A tyrosine midway along a helical stretch lies at the centre of the modelled antibody site on Pmob_0099, a putative regulatory protein from Petrotogaceae. All structures and outcomes described here come from computation, and none has been measured in the laboratory.

Target sequence: MYGLINIGFGNIVVGDRVIAIVSPTSQPLKRLKEIAEQQGKLLEVNHGRKTRAFIITDSGHVIASAIQPETITNRFLQNYYDIEKVLDKIRKEVL

Starting antibody Fv, numbered sequentially along each chain: VH: EVQLQQSGTVLARPGASVKMSCEASGYSFTNSVSHWVKQRPGQGLEWIGAIIIRIGAPSYIQKFKGKAKLTAVTSTTSVYMELSSLTNEDSAVYYCTLFDIITGLHYWGQGTLVTVSA VL: EIVLTQSPVTLSVTPGDSVSLSCRASRDIDEYLHWFQQTSHESPRLLIKYADTLVSGIPSRFSGSGSGTDFTLSINSVETEDFGMYFCQQVNNLPLTFGGGTKLEIK

Co-folded model of the target and the binder:
Amino acid sequence: MYGLINIGFGNIVVGDRVIAIVSPTSQPLKRLKEIAEQQGKLLEVNHGRKTRAFIITDSGHVIASAIQPETITNRFLQNYYDIEKVLDKIRKEVL
Amino acid sequence: EVQLQQSGTVLARPGASVKMSCEASGYSFTNSVSHWVKQRPGQGLEWIGAIIIRIGAPSYIQKFKGKAKLTAVTSTTSVYMELSSLTNEDSAVYYCTLFDIITGLHYWGQGTLVTVSA
Amino acid sequence: EIVLTQSPVTLSVTPGDSVSLSCRASRDIDEYLHWFQQTSHESPRLLIKYADTLVSGIPSRFSGSGSGTDFTLSINSVETEDFGMYFCQQVNNLPLTFGGGTKLEIK
Repeated sequence: MYGLINIGFGNIVVGDRVIAIVSPTSQPLKRLKEIAEQQGKLLEVNHGRKTRAFIITDSGHVIASAIQPETITNRFLQNYYDIEKVLDKIRKEVL
Repeated sequence: EVQLQQSGTVLARPGASVKMSCEASGYSFTNSVSHWVKQRPGQGLEWIGAIIIRIGAPSYIQKFKGKAKLTAVTSTTSVYMELSSLTNEDSAVYYCTLFDIITGLHYWGQGTLVTVSA
Repeated sequence: EIVLTQSPVTLSVTPGDSVSLSCRASRDIDEYLHWFQQTSHESPRLLIKYADTLVSGIPSRFSGSGSGTDFTLSINSVETEDFGMYFCQQVNNLPLTFGGGTKLEIK
């Protein structure tokens, strides 16, 4: 549905496995990062730069990215439209 | 069939905030993107932004960043838009829409009229 | 931000006339343009998606054409229910944008 999403530095996440994109500024989010780290599910793909977003997956992984949350959201939305364009062509051919 | 029911008319004073709702009925709400559109009386359509419902992730046109806030609640199949620091220029009809990528169908709510007056 | 310029602003016609409405994009948007109709006191409805695809349930007198930057909505033999506002919308790039609209009115 959302395909593959670039999350910075050539790293890719499966968009359909993402359940949240959040800003790193709150105390509950620090706890979520800590829990994921304890479970071996914290992935840091910020390459030493300031974390701008946490991407939460349905597997419980927490991915720290240097990309702003809205930028990642726009990539989801663009993929969503690109996929619908393909689906629309397929619907026309089947009919 | 998806139907979108928007909350009722809002009368507000300048400087206030308003939160309006859009409740969906039907299947596949969480797999959809909700778009919001402004229309001032006798004028054209203005895209405000969109929210990816499953993720709760919004995106806005620059003009509405800091003015509009979109949120989604999947348990009630609802999307909300909050407008802050209201002025007379915010007096408009606000439409919620829902696009279902699987079916390719577009749904429009009936609109919420917001009137801002001193 | 992609700007859509619709012309004419107002088009006065008699029922039975055939008309064409123009939408021009500030840059290439391929075929990714929708056309909407809005009659008084109602929500807009989608007529044509992706420049030329007629939406199910829309009368066949409506058609769309164009690609790149120049797009046309055609109404063959205007009926009285067709009077109202027509908007184009590009869906090629975020932010999504609308044209300013064309008013189709009775002469």

That tyrosine is target Tyr80. Below, binder residues are introduced as heavy-chain or light-chain, and the residues they contact belong to the target.

The first mutant is heavy-chain Asn31Thr + Arg54Tyr. The Asn31 backbone hydrogen-bonds to Tyr80, while Arg54 lies against Tyr2 and Asp16 and bonds to the backbone of Gly15 and Val18. Predicted binding is reduced. Thr31 only grazes Tyr80, and Tyr54 rests on Ile19, which probably does not repay the lost hydrogen bonds.

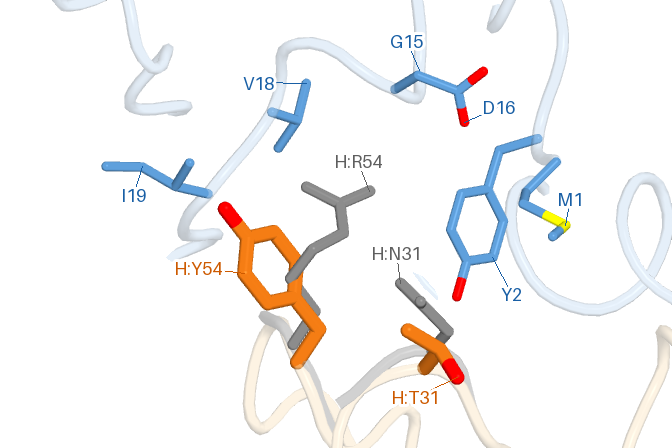
Heavy-chain Asn31Thr + Arg54Tyr, with old side chains gray, new ones orange and target residues, including Gly15, Asp16 and Ile19, blue. Only one of the repeated predictions is pictured each time, with dashes for its possible hydrogen bonds; the text follows the consensus of the predictions, so the two can differ.

Heavy-chain Asp100Tyr + light-chain Tyr32Thr replaces an aspartate that skims Tyr80 and a ring packed against Lys85. Predicted binding is greatly reduced, and no reliable pose emerges. Loss of the light-chain ring may contribute.

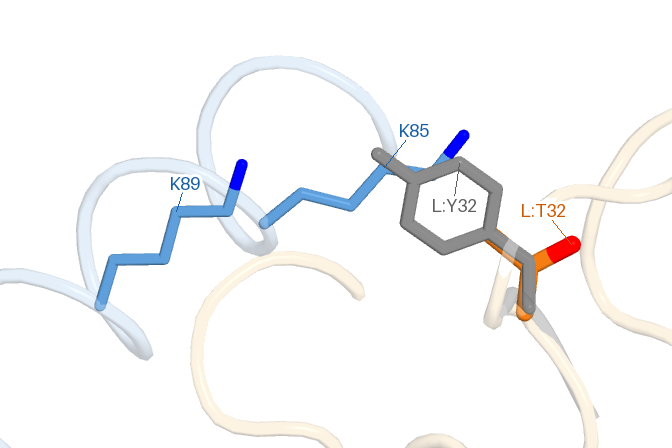
Light-chain Tyr32Thr, overlaid on the earlier pose, near target Lys85 and Lys89.

In heavy-chain Val33Glu + Ile101Tyr, the original valine touches Leu77 and Tyr80, and the isoleucine touches Met1, Tyr80, Ile83 and Glu84. The result is a large reduction in predicted binding. Glu33 keeps only Leu77, Tyr101 meets Met1, Tyr2 and Tyr80, and heavy-chain backbone hydrogen bonds to Tyr80 disappear. A charge beside leucine and a bulkier ring may both fit poorly here.

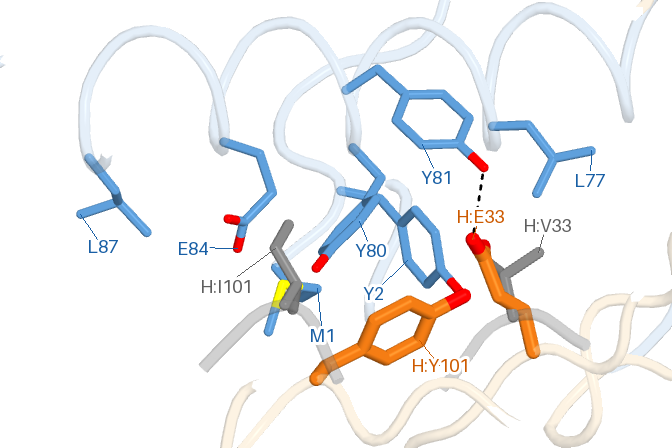
Heavy-chain Val33Glu + Ile101Tyr with target Met1, Tyr2, Leu77 and Tyr80.

Heavy-chain Asp100Tyr + Thr103Trp alters residues in marginal contact with Tyr80 and Arg91, respectively. Predicted binding is reduced. Neither ring finds a firm partner, and heavy-chain Ile101 loses Ile83, suggesting that the added bulk disturbs the loop.

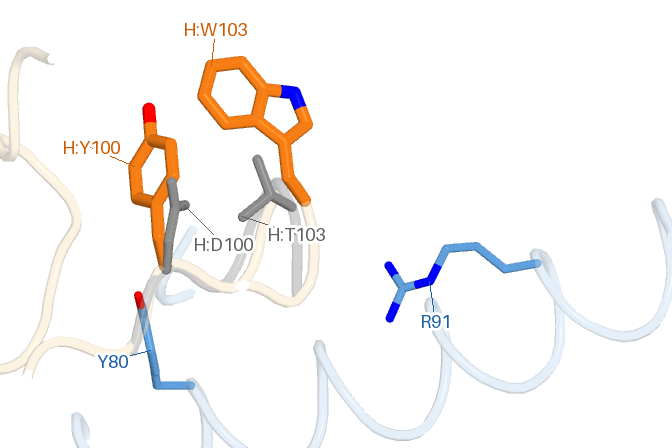
Heavy-chain Asp100Tyr + Thr103Trp with target Tyr80 and Arg91.

Heavy-chain Pro58Leu + light-chain Tyr50Asn removes a proline at the edge of Glu70 and Thr73, and a tyrosine that hydrogen-bonds to Glu84 and lies along Glu84, Lys85 and Asp88. Predicted binding is sharply reduced, and the antibody cannot be placed with confidence. Asparagine is plausibly too short to cover the same surface.

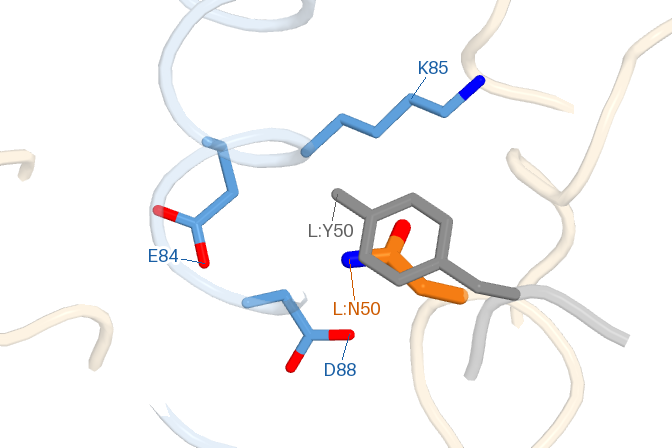
Light-chain Tyr50Asn with target Glu84, Lys85 and Asp88.

Heavy-chain Phe99Asn + Ile101Thr changes two hydrophobic residues that each contact Tyr80 and Glu84. Predicted binding is improved, and this becomes the best design so far. Asn99 hardly reaches Tyr80, but Thr101 sits against Tyr2 and Tyr80 and hydrogen-bonds to the Met1 backbone. Light-chain Asp30 and Glu31 also gain salt bridges to Lys85. These polar contacts may outweigh the lost packing, although neither mutation can be credited alone.

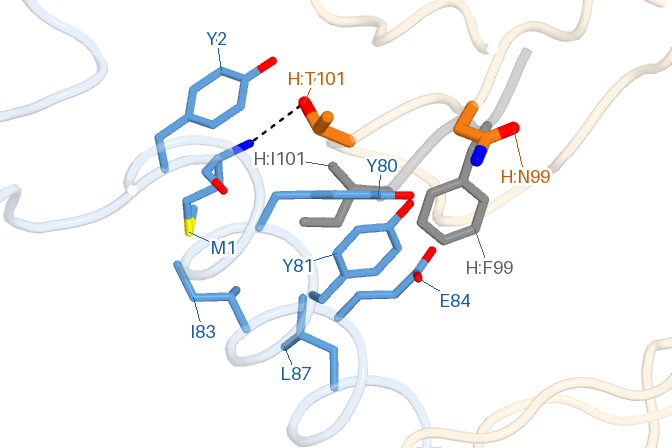
Heavy-chain Phe99Asn + Ile101Thr with target Met1, Tyr2, Tyr80 and Glu84.

On this background, light-chain Tyr50Lys + Leu94Ile replaces the ring over Glu84, Lys85 and Asp88 and a leucine against Asn74 and Leu77. Predicted binding is essentially unchanged, and the mutations are not kept. Lys50 forms a salt bridge with Asp88, though close to the like-charged Arg91, while Ile94 contacts Leu77 and Tyr81. Charge pairing may offset the missing ring.

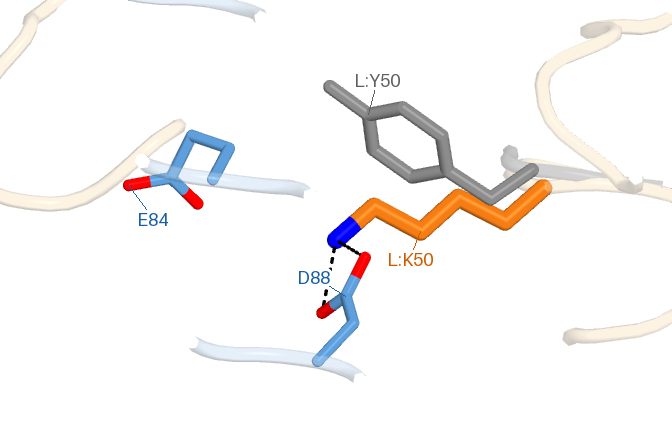
Light-chain Tyr50Lys near target Glu84 and Asp88, with the earlier binder overlaid on the new pose.

Heavy-chain Arg54Phe + Thr101Ile exchanges the arginine, now salt-bridged to Asp16 as well as bonded to nearby backbone, and the threonine bonded to Met1. Predicted binding is strongly reduced. Phe54 touches only Ile19, and Ile101 recovers its earlier packing without the Met1 bonds. Lost polar contacts at either position could be responsible.

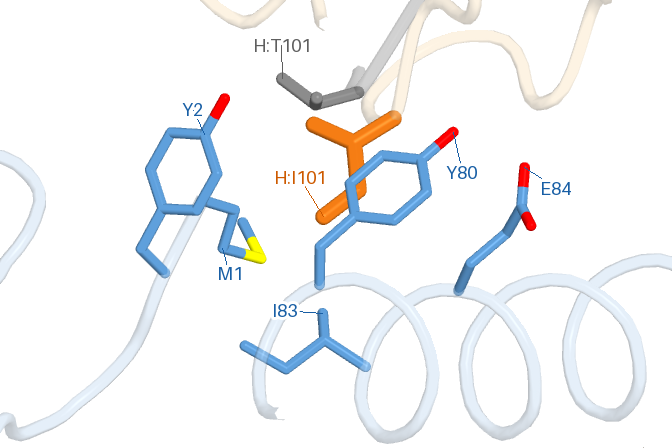
Heavy-chain Thr101Ile with target Met1, Tyr80, Ile83 and Glu84.

Heavy-chain Thr103Arg + Gly104Ala involves residues that merely brush Arg91 and Glu84, respectively. This mutant shows reduced predicted binding. Both new residues scarcely reach Arg91, and heavy-chain Thr101 loses its hydrogen bonds to Met1, perhaps because the loop shifts.

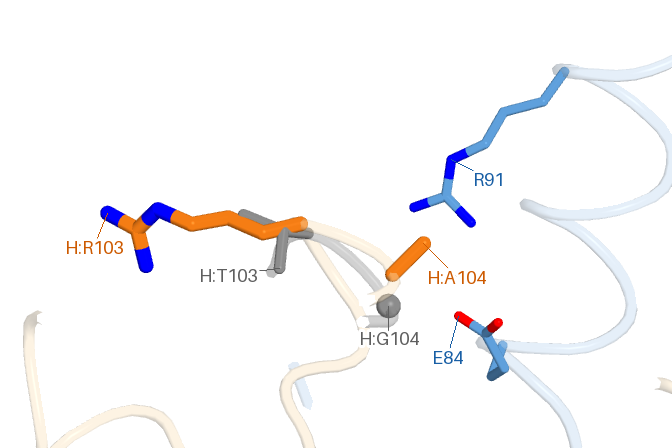
Heavy-chain Thr103Arg + Gly104Ala with target Glu84 and Arg91.

In heavy-chain Ser32Leu + light-chain Val91Thr, the serine lightly touches Tyr2 and the valine packs against Tyr81. Predicted binding is greatly reduced, with no dependable pose. Crowding by leucine or a hydroxyl in a nonpolar contact could explain this, but the two cannot be separated.

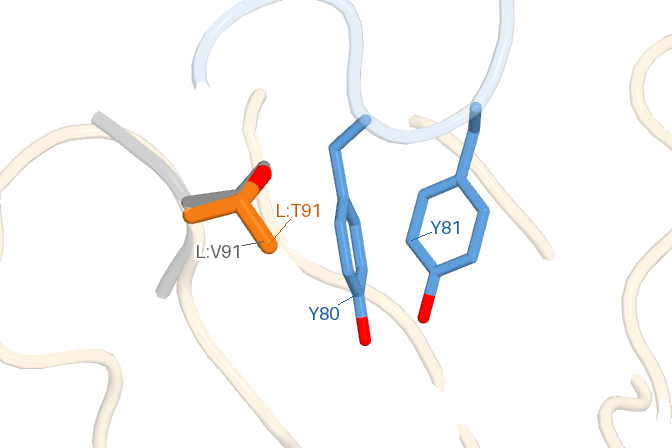
Light-chain Val91Thr with target Tyr80 and Tyr81.

Heavy-chain Asn31Tyr + light-chain Tyr50Gln changes an asparagine that now lacks a stable partner and the tyrosine hydrogen-bonded to Glu84 and the Tyr81 backbone. A large reduction in predicted binding follows. Tyr31 makes no lasting contact, and Gln50 only skirts Glu84, Lys85 and Asp88, so it probably replaces little of what the ring provides.

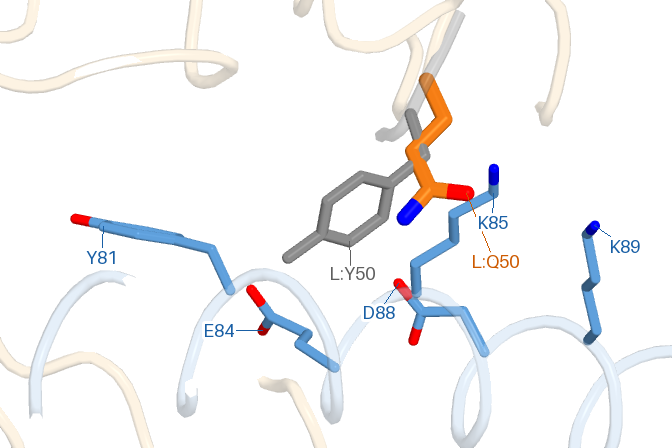
Light-chain Tyr50Gln with target Tyr81, Glu84, Lys85 and Asp88.

Heavy-chain His106Lys + light-chain Leu94Lys substitutes a histidine hydrogen-bonded to Glu84 and the leucine on Asn74 and Leu77. Predicted binding is much reduced, and the pose is uncertain. Burying a charge beside Leu77 may be costly, as may losing the histidine's bond.

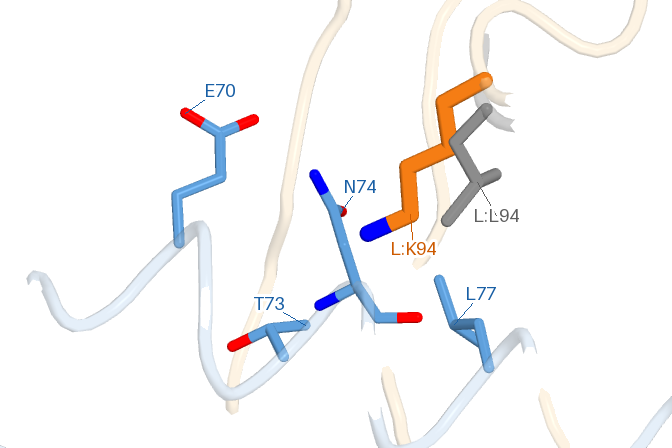
Light-chain Leu94Lys, overlaid on the earlier pose, near target Asn74 and Leu77.

Heavy-chain Pro58Thr + light-chain Thr53Val alters two peripheral residues, the first near Glu70 and Thr73 and the second near Asp88 and Lys92. Predicted binding is improved, and both mutations join the best design so far. Thr58 stays peripheral, whereas Val53 packs against Asp88, Lys89 and Lys92. The carbon stems of these charged residues may suit valine, although its effect is not isolated.

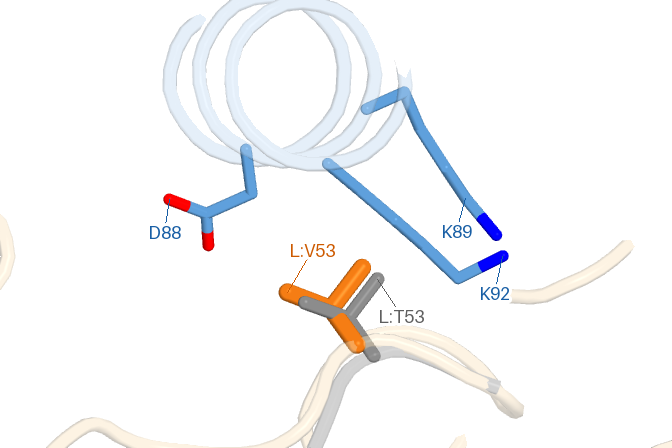
Light-chain Thr53Val with target Asp88, Lys89 and Lys92.

Heavy-chain Asn31Leu + Asn99Thr replaces asparagines in faint contact with Tyr2 and Tyr80, respectively. Predicted binding stays about the same, so neither mutation is retained. Leu31 has no stable partner, and Thr99 gains packing on Tyr80 while heavy-chain Thr101 loses Tyr2 and a bond to Met1. These changes may cancel.

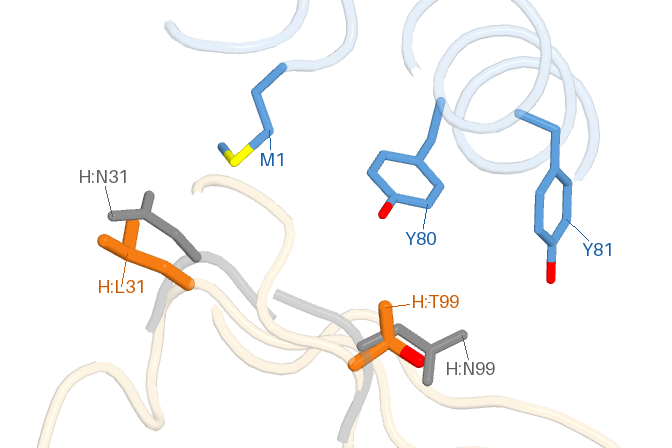
Heavy-chain Asn31Leu + Asn99Thr with target Met1, Tyr80 and Tyr81.

In heavy-chain Ala57Gly + Ile102Arg, the alanine rests on Thr73 and the isoleucine just reaches Met1. The pair improves predicted binding and is carried forward. Neither new residue makes a firm contact, but heavy-chain Ile55 gains packing on Ala20 and a backbone-to-backbone hydrogen bond with Ile21. Glycine may let the loop settle against this strand; the contacts reveal no role for Arg102.

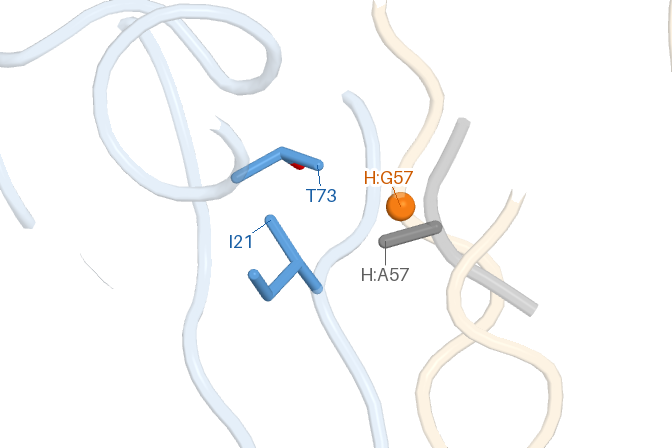
Heavy-chain Ala57Gly with target Ile21 and Thr73.

Light-chain Tyr50Ser + Asn93Tyr changes the ring lying across Glu84, Lys85 and Asp88 and an asparagine at the margin of Gln78. Predicted binding is greatly reduced. Ser50 makes only glancing contacts and Tyr93 none that persists, again suggesting that a small neutral residue cannot stand in for the ring.

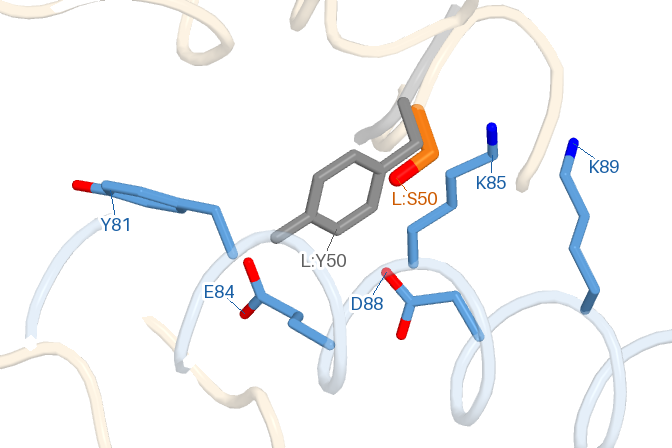
Light-chain Tyr50Ser with target Glu84, Lys85, Asp88 and Lys89.

Heavy-chain Ile55Leu + Thr58Ala varies the isoleucine nestled against Val18 through Ile21 and Phe76, and the threonine bordering Glu70 and Thr73. Predicted binding is effectively unchanged, and the best design so far stands. Leu55 loses Ala20 but keeps the other packing and the Ile21 bond, while Ala58 remains peripheral. Either branched side chain appears to fit this hydrophobic patch.

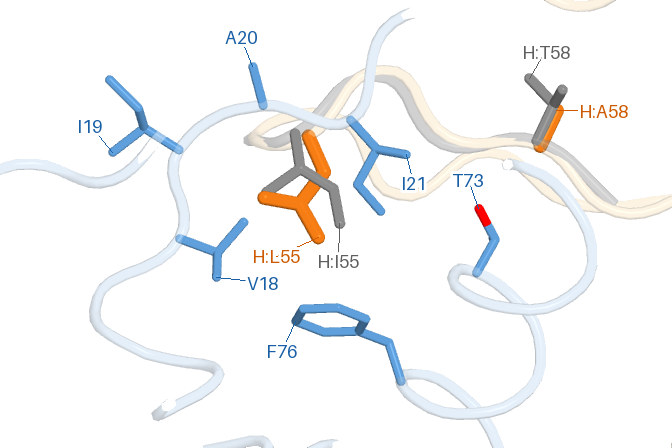
Heavy-chain Ile55Leu + Thr58Ala with target Val18 through Ile21, Thr73 and Phe76.

The best design overall carries heavy-chain Ala57Gly + Pro58Thr + Phe99Asn + Ile101Thr + Ile102Arg and light-chain Thr53Val. Its predicted binding is greatly improved over the start, and its interface is modelled with confidence.

Final sequence: VH: EVQLQQSGTVLARPGASVKMSCEASGYSFTNSVSHWVKQRPGQGLEWIGAIIIRIGGTSYIQKFKGKAKLTAVTSTTSVYMELSSLTNEDSAVYYCTLNDTRTGLHYWGQGTLVTVSA VL: EIVLTQSPVTLSVTPGDSVSLSCRASRDIDEYLHWFQQTSHESPRLLIKYADVLVSGIPSRFSGSGSGTDFTLSINSVETEDFGMYFCQQVNNLPLTFGGGTKLEIK

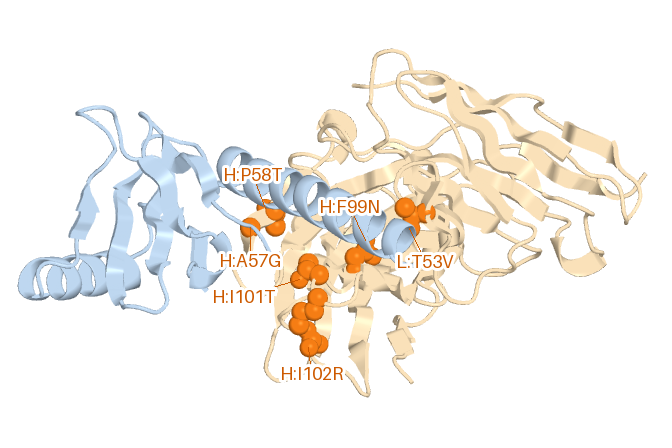
The final complex, with the target pale blue, the binder pale orange and the mutated side chains as orange spheres.

Because every mutant carries paired mutations, preferences at single positions are inferences. On the heavy chain, the predictions favor arginine at 54 to bond with the backbone of target Gly15 and Val18, and isoleucine or leucine at 55 against the strand and Phe76, possibly helped by glycine at 57. Around target Tyr80 they favor small polar residues at 99 and 101. Target Leu77 and Tyr81 suit aliphatic partners, supplied by heavy-chain Val33 and Ile52 and light-chain Val91, Leu94 and Leu96. Along the charged stretch from target Glu84 to Lys92, the favored light chain has tyrosines at 32 and 50, valine at 53, and acidic residues at 30, 31 and 52 facing the lysines.

The predictions disfavor aromatic rings at heavy-chain 54, extra bulk at heavy-chain 100, 101, 103 and 104, and charges beside target Leu77. They also disfavor asparagine, glutamine or serine at light-chain 50, where lysine is the only tested substitute for tyrosine that appears tolerated.